Scientist: The target is endoribonuclease YbeY from Paenarthrobacter aurescens.

Target sequence: MSIEVNNESGVVVDEAQLVTLSRFIFERLYIHPQAELSILLVDEPAMEKLHIELMDEPGATDVLSVPMDELTPGTPEKPTPQGMLGDIAICPQVAEVQARNAGHPTQDEMLLLTTHGILHLLGFDHAEPEEKEEMFGLQRELLSEFLGKDAPMETMQ

Starting binder: PPENVLRLSLREYLILADELRAQNPNIRVKRREVVIDGLPYVRVATYDAAKGSPDDPEAILFSVLRRANVKAR

In silico complex, binder last:
């Protein structure tokens, strides 16, 4: 499978939905259907280890996006070539706390973090206000369309 | 690449690095920022501390390489 989810977190997550969401995003953004994506679900100690080893920063975070081939969204006329987007690591324990505080199910938070992670792998960012509006606008659009209802509220401040 | 760079997923990296560390307590991991062809990368080296530092090619068992734009939320 070009899109792979491995759950090593100890939390029950609808992993198939993460794969289906990822394929949906690939279609909407004209990513090659055989482009590779690895989603790893880890507990808090493992997330902290990755955070230190990849960024030299302490503490578990909710999502890490680790790009490989620097792929960007395509167009119908010029799809993104086959390649490796990279890795997304998500900590469902952190997601559960954020979902509770936001008043939506943990699985909705997992969808938000997966979408957010994929957009980062494709070169979107939110450091500047204009970038943030574009990225979060696209995130809401993709999630609303995928779910057939209003997207869950963004949990990043 | 002279540092035995492997194109591994994050999961594959963790499995391999953890297996090596379980077999030999001298195996360590060290992150370095490197510039390749003018672009910034993060290299994560798995190395044998008994053979040298993470800067010694003879000590490095393998490395993974990522662009330096790793993002955490």
């Amino acid at each position: 499978m070009s899109i792979e989810v491995n759950n090593e977190s100890g939390v029950v997550v609808d992993e198939a939905q993460l794969v289906t969401l990822s394929r949906f995003i690939f279609e909407r953004l004209y990513i090659h259907p055989q482009a590779e994506l690895s989603i790893l679900l880890v507990d808090e100690p493992a997330m902290e280890k990755l955070h230190i080893e990849l960024m030299d920063e302490p503490g578990a975070t909710d999502v890490l996006s680790v790009p490989m081939d620097e792929l960007t969204p395509g167009t119908p006329e010029k799809p993104t070539p086959q390649g490796m987007l990279g890795d997304i690591a998500i900590c469902p324990q952190v997601a559960e706390v954020q979902a509770r505080n936001a008043g939506h199910p943990t699985q909705d938070e997992m969808l938000l973090l997966t979408t957010h992670g994929i957009l980062h792998l494709l070169g979107f960012d939110h450091a500047e206000p204009e970038e943030k509006e574009e990225m979060f606008g696209l995130q809401r659009e993709l999630l609303s369309e995928f779910l057939g209802k209003d997207a869950p509220m963004e949990t990043m401040q | 690449p002279p540092e035995n760079v492997l194109r591994l997923s994050l999961r594959e990296y963790l499995i391999l690095a953890d297996e090596l560390r379980a077999q030999n307590p001298n195996i360590r991991v060290k992150r370095r920022e490197v510039v390749i062809d003018g672009l910034p990368y993060v290299r994560v080296a798995t190395y044998d501390a008994a053979k040298g530092s993470p800067d010694d090619p003879e000590a490095i068992l393998f490395s993974v390489l990522r662009r330096a734009n790793v993002k955490a939320r």

Colleague: All structures and outcomes here are computed predictions, so real binding may differ.

Scientist: I need a binder at least as good as the start. Does R66Y+R67P clear that bar?

Colleague: Yes, it is predicted to surpass it, and becomes the working design. These strand positions give up salt bridges to target D87 and E70. The tyrosine lies against target L54 and V66, the proline against target P67. Nonpolar contact may suit this patch, though neither mutation earns separate credit.

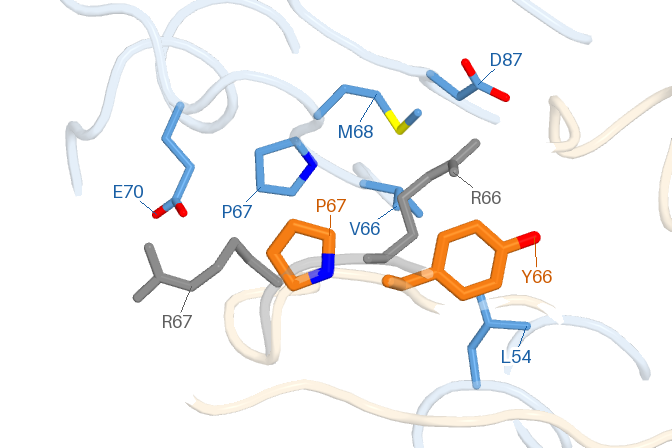
R66Y+R67P near target L54, V66, P67, E70 and D87, with old side chains gray, new ones orange and target residues blue. Throughout, dashed lines are the polar contacts of just the one model drawn; some don't hold up in repeat predictions, and the text doesn't count them.

Scientist: How does Y66F affect binding?

Colleague: Predicted binding is unaltered, so tyrosine stays. Phenylalanine keeps target L54 while losing V66, suggesting that the hydroxyl is dispensable.

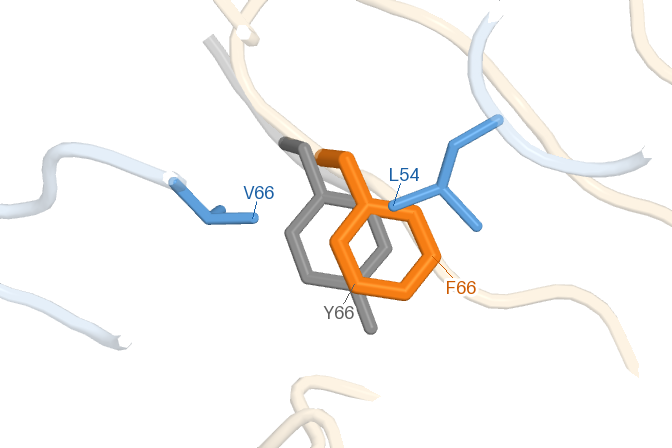
Y66F beside target L54 and V66.

Scientist: Is the binder worse after V29K?

Colleague: Yes, slightly, in the prediction. This strand position still touches target E53 and adds a salt bridge to it, but binder P67 and A72 lose contacts, which may offset the gain.

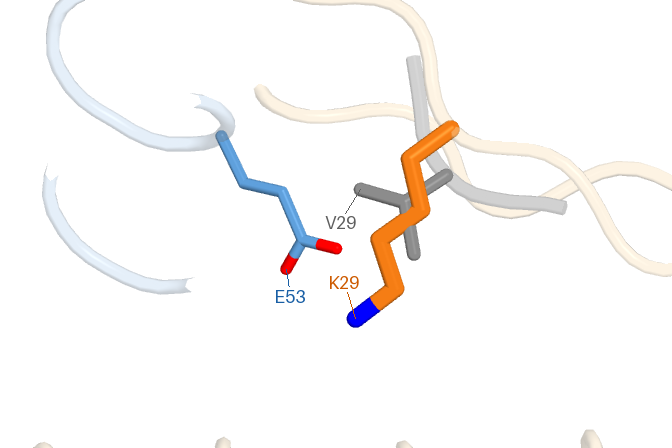
V29K beside target E53.

Scientist: Would R21D+V29R be an upgrade?

Colleague: Yes, a predicted upgrade, and both carry forward. On the binder's helix, R21 pairs with target E53 but sits near the positive K49. D21 instead bridges to that lysine, while binder R29 takes over E53, though it too lies near K49. Together they plausibly match the target helix's charges better.

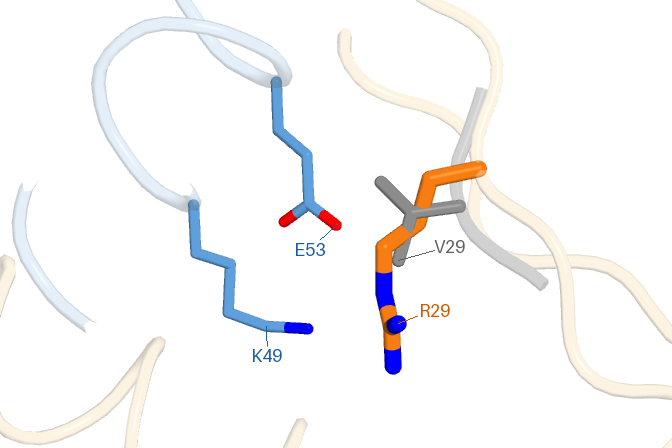
V29R with target K49 and E53.

Scientist: Evaluate Y13M+K71R: better, worse or equivalent?

Colleague: A far worse binder, as modelled. Methionine on the helix keeps target L54 but loses L50 and the hydrogen bond to E53. Arginine in the tail reproduces lysine's contacts with target S65, H120 and D125, so losing tyrosine is the likelier cause.

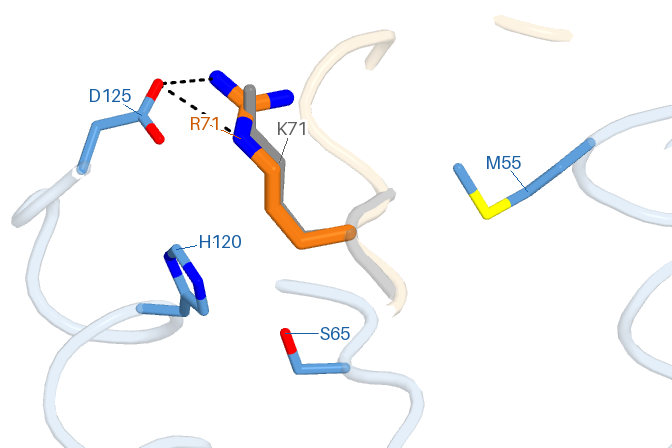
K71R with target S65, H120 and D125.

Scientist: Does R11S+V35E+N69L outperform the working design?

Colleague: No, it is expected to underperform badly. Serine on the helix loses the salt bridge to target E8, but still reaches N6 and L40. Binder position 35 has no lasting contact, and 69 touches target P67 either way. These contacts don't readily explain so large a drop.

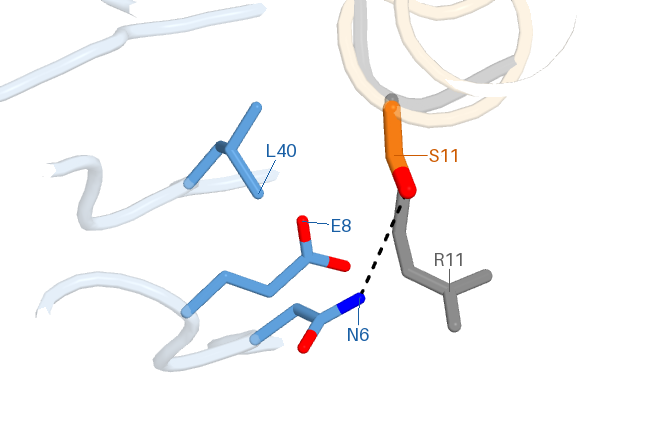
R11S with target N6, E8 and L40.

Scientist: Does R31P+V70I+A72G at least match the working design?

Colleague: It surpasses it in the prediction, and replaces it. Proline gives up a hydrogen bond to the target L54 backbone and rests against E53, L54 and D56, while neighbouring binder K30 gains a salt bridge to D56. Isoleucine brings more bulk to the same hydrophobic target patch, L54, M55, L64 and V66, and glycine only grazes the surface. Their individual contributions remain unresolved here.

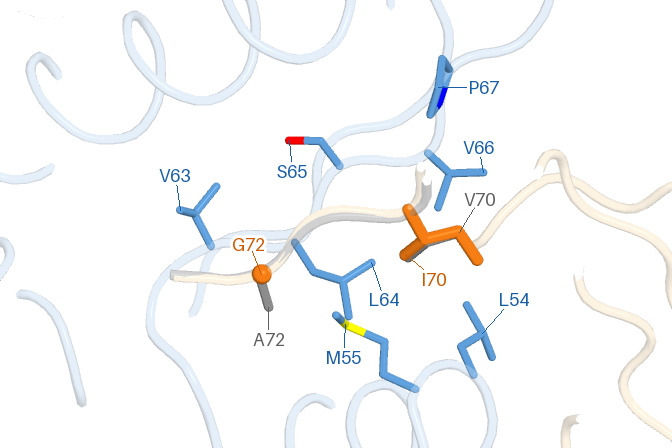
V70I+A72G with target L54, M55, V63, L64 and V66.

Scientist: Characterise the effect of Y66I.

Colleague: Very unfavourable: predicted binding suffers greatly. Isoleucine keeps target L54 but loses V66, and binder I70 loses target L54 and L64. Since phenylalanine loses V66 harmlessly, an aromatic ring may matter for supporting the surrounding cluster.

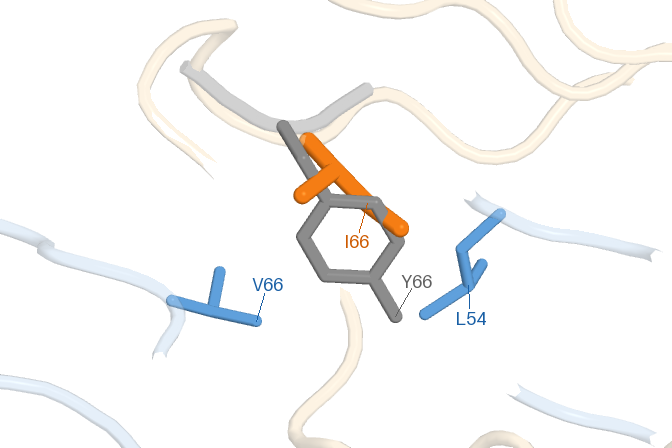
Y66I beside target L54 and V66.

Scientist: Is the binder worse after L10R+P67F?

Colleague: Yes, it is predicted to bind far worse. Binder L10 normally nestles against target V66 and D87, while binder P67 only skims the surface. This candidate cannot be placed reliably, so its contacts are unknown. Burying a charge at position 10 is one possible cause.

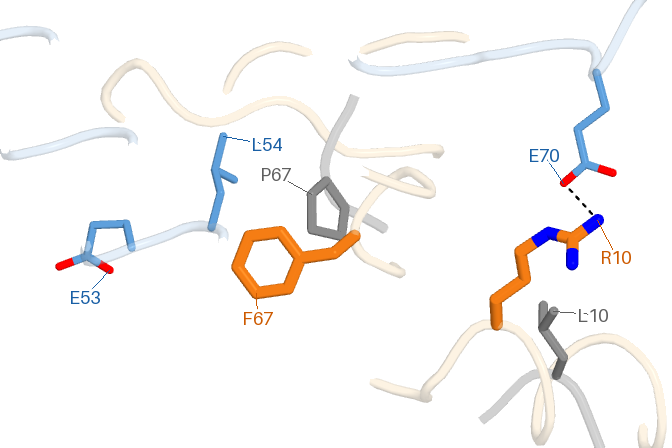
L10R+P67F, with the old binder laid onto the new pose, near target E53, L54 and E70.

Scientist: Suppose someone swaps in Y13L+P31Y. Is that an upgrade?

Colleague: No, a large predicted downgrade. Leucine scarcely reaches target L50 and E53, and its side chain cannot hydrogen-bond. Tyrosine at 31 keeps proline's partners and adds target M55, but binder K30 loses its salt bridge. Suspicion again falls on removing Y13, although that change isn't isolated.

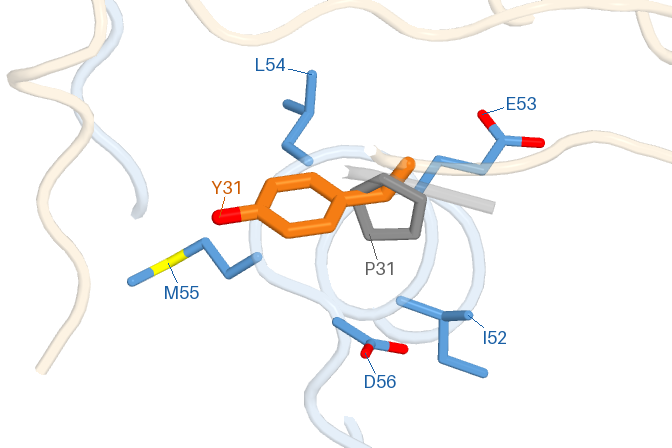
P31Y with target E53, L54, M55 and D56.

Scientist: Is G72A better, worse or equivalent?

Colleague: Slightly better by prediction, so the working design returns to alanine. Its methyl group settles against target M55, T61 and L64, probably filling space that glycine leaves open. The earlier triple mutation therefore seems to have improved despite its glycine.

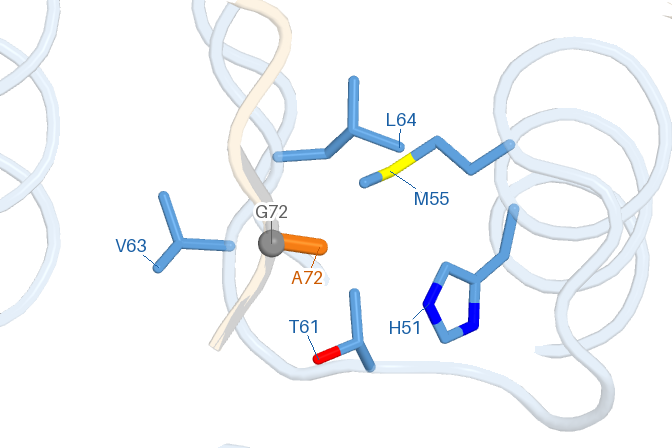
G72A with target M55, T61 and L64.

Scientist: Does P31R+S53T+A72S outperform the working design?

Colleague: No, they are expected to perform alike, so nothing changes. Arginine hydrogen-bonds to the target L54 backbone and serine to target H51, while binder position 53 stays off the interface. Losing binder K30's salt bridge and some nonpolar contacts may cancel those gains.

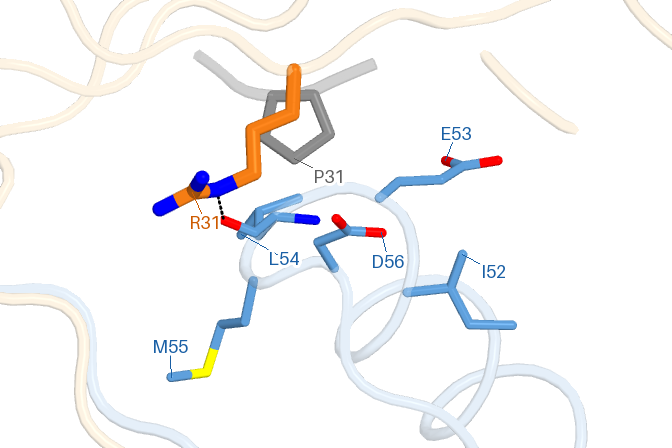
P31R with target E53, L54, M55 and D56.

Scientist: I need to at least equal the working design. Does R11E manage that?

Colleague: Yes, it matches it in the prediction, without replacing it. Glutamate still lies against target N6 and L40, but faces E8 with a like charge. The salt bridge there apparently contributes little.

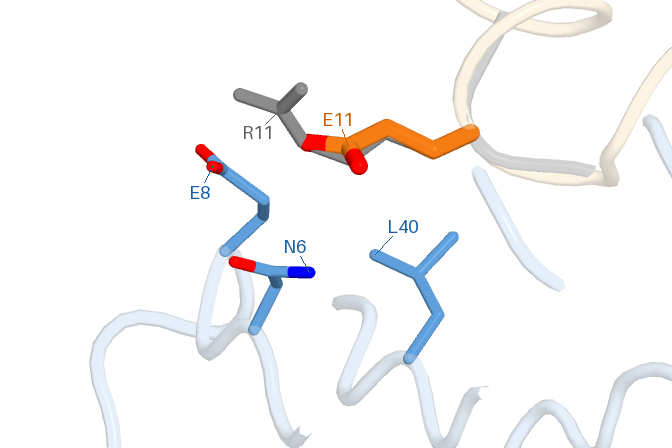
R11E with target N6, E8 and L40.

Scientist: What is the effect of P67R+N69D?

Colleague: Neutral for computed binding, so neither is kept. Arginine adds a salt bridge to target E70 and a hydrogen bond to the target D69 backbone, and aspartate touches target P67. Meanwhile binder R73 loses its bridges to target E109 and E154, perhaps evening things out.

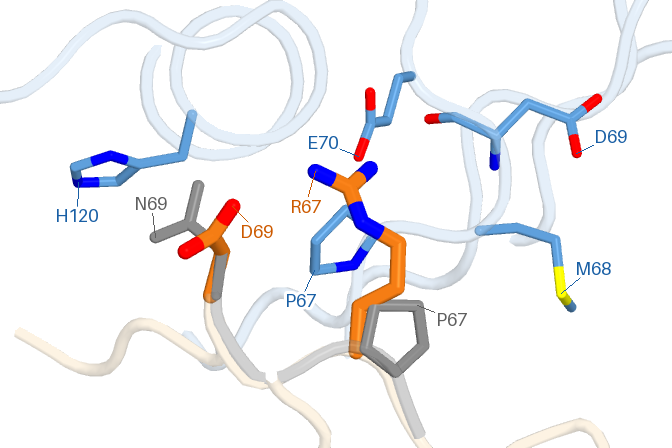
P67R+N69D with target P67, M68, D69 and E70.

Scientist: Does L10W+R11Y make a worse binder?

Colleague: Yes, modelled binding is worse. Tryptophan reaches further across the target, including L54, L64 and A89, while tyrosine touches target E8 without a salt bridge. Binder P31 and I70 both lose contacts, so the added bulk may displace other parts of the interface.

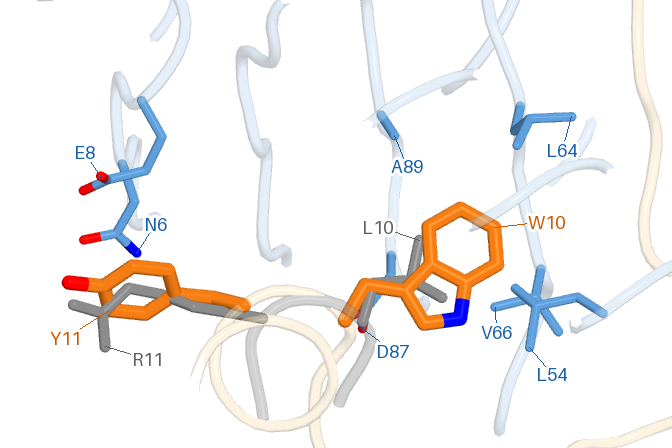
L10W+R11Y with target E8, L54, L64, D87 and A89.

Scientist: Would swapping in R29Y be an upgrade?

Colleague: No, the prediction is more of a wash, and arginine stays. Tyrosine still leans on target E53, dropping both the salt bridge and the like charge near target K49. Those changes may balance.

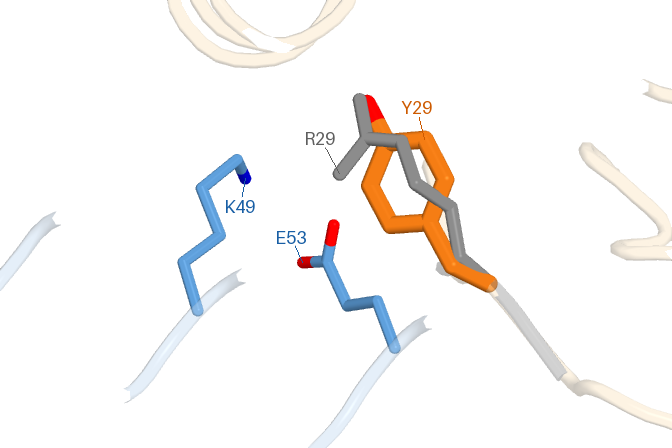
R29Y with target K49 and E53.

Scientist: Evaluate P1R+Y13F+K30A against the working design.

Colleague: A slightly worse binder, as predicted. Position 1 stays away from the target. Phenylalanine keeps target L50 and L54 but loses the E53 hydrogen bond, and alanine loses the bridge to target D56. The mild cost, compared with the candidates carrying methionine or leucine at 13, suggests that the ring matters more than its hydroxyl.

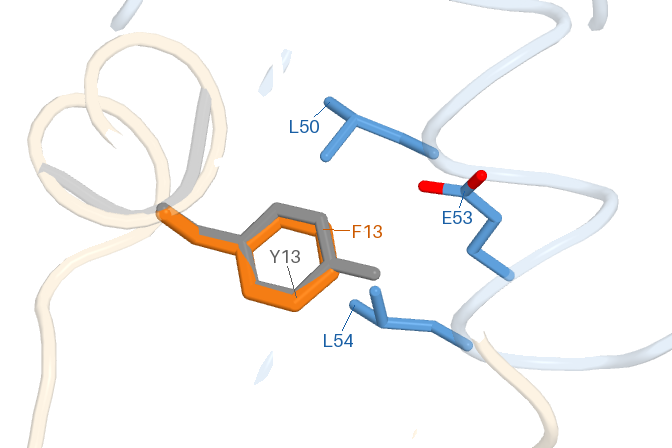
Y13F with target L50, E53 and L54.

Scientist: Does I70L+R73Y outperform the working design?

Colleague: No, it is predicted to underperform slightly. Leucine loses target L64. The terminal tyrosine trades salt bridges with target D62, E109 and E154 for hydrogen bonds that include H120 and H126, which may partly compensate. Either mutation could carry the cost.

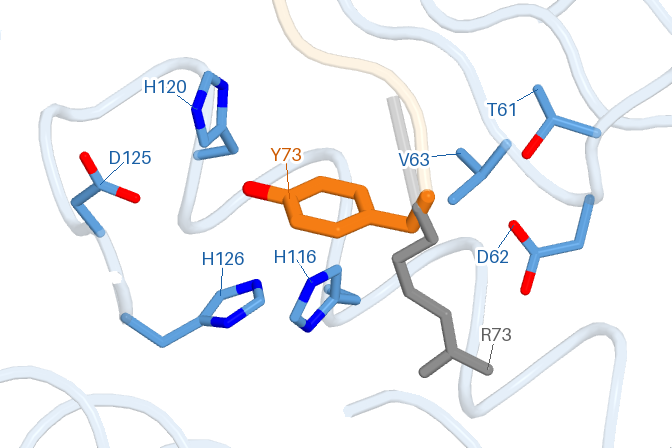
R73Y with target D62, V63, H116, H120 and H126.

Scientist: Is R11S+R28E at least as good as the working design?

Colleague: Yes, a predicted match, though it isn't adopted. Serine retains only target L40, and binder position 28 makes no persistent contact. This suggests that the earlier drop with R11S+V35E+N69L involves the other mutations or that different background.

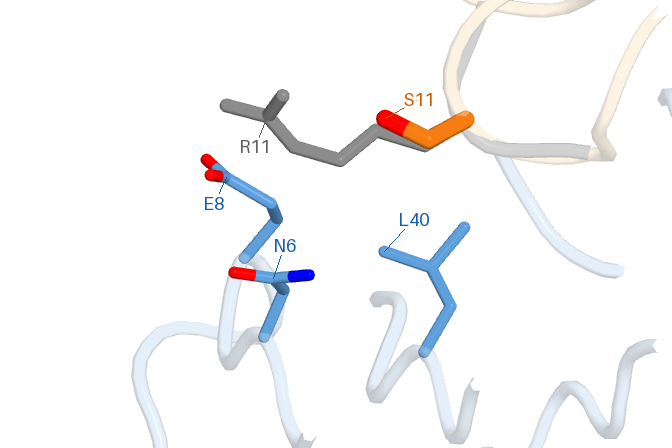
R11S with target N6, E8 and L40.

Scientist: Which candidate is best overall?

Colleague: The one carrying R21D+V29R+R31P+R66Y+R67P+V70I. It is predicted to bind far better than the start, with a confidently modelled interface.

Its sequence: PPENVLRLSLREYLILADELDAQNPNIRRKPREVVIDGLPYVRVATYDAAKGSPDDPEAILFSVLYPANIKAR

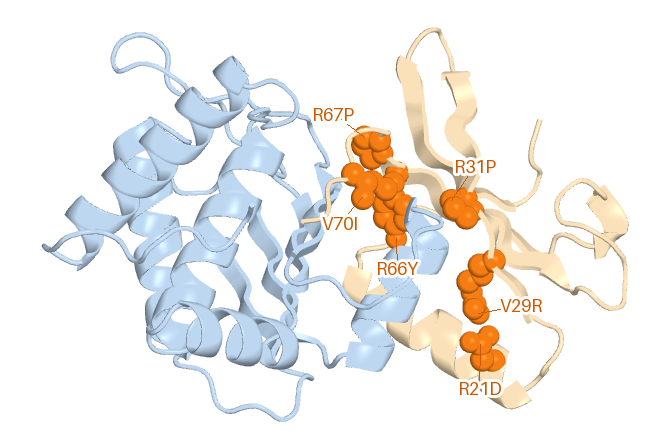
The whole final complex, with the target pale blue, the binder pale orange and side chains that differ from the start as orange spheres.

Scientist: What does this target want from a binder?

Colleague: The predictions favour hydrophobic cover over target L50, L54, M55, L64 and V66. On the binder, that means leucine at 10, aromatic rings at 13 and 66, isoleucine at 70 and a small side chain, such as alanine, at 72.

Around that core, they favour matched charges: binder D21 with target K49, binder R29 with target E53, and binder K30 with target D56, although tyrosine serves equally at 29. The binder's K71 and R73 pair their backbones with target S65 and V63 while their positive side chains reach acidic partners. Binder positions 11, 31 and 67 tolerate some variety.

The predictions argue against aliphatic replacements for either ring and against charge or great bulk at 10, though only the ring at 66 is tested alone. An extra salt bridge is no assurance of improvement, especially when contacts elsewhere are lost.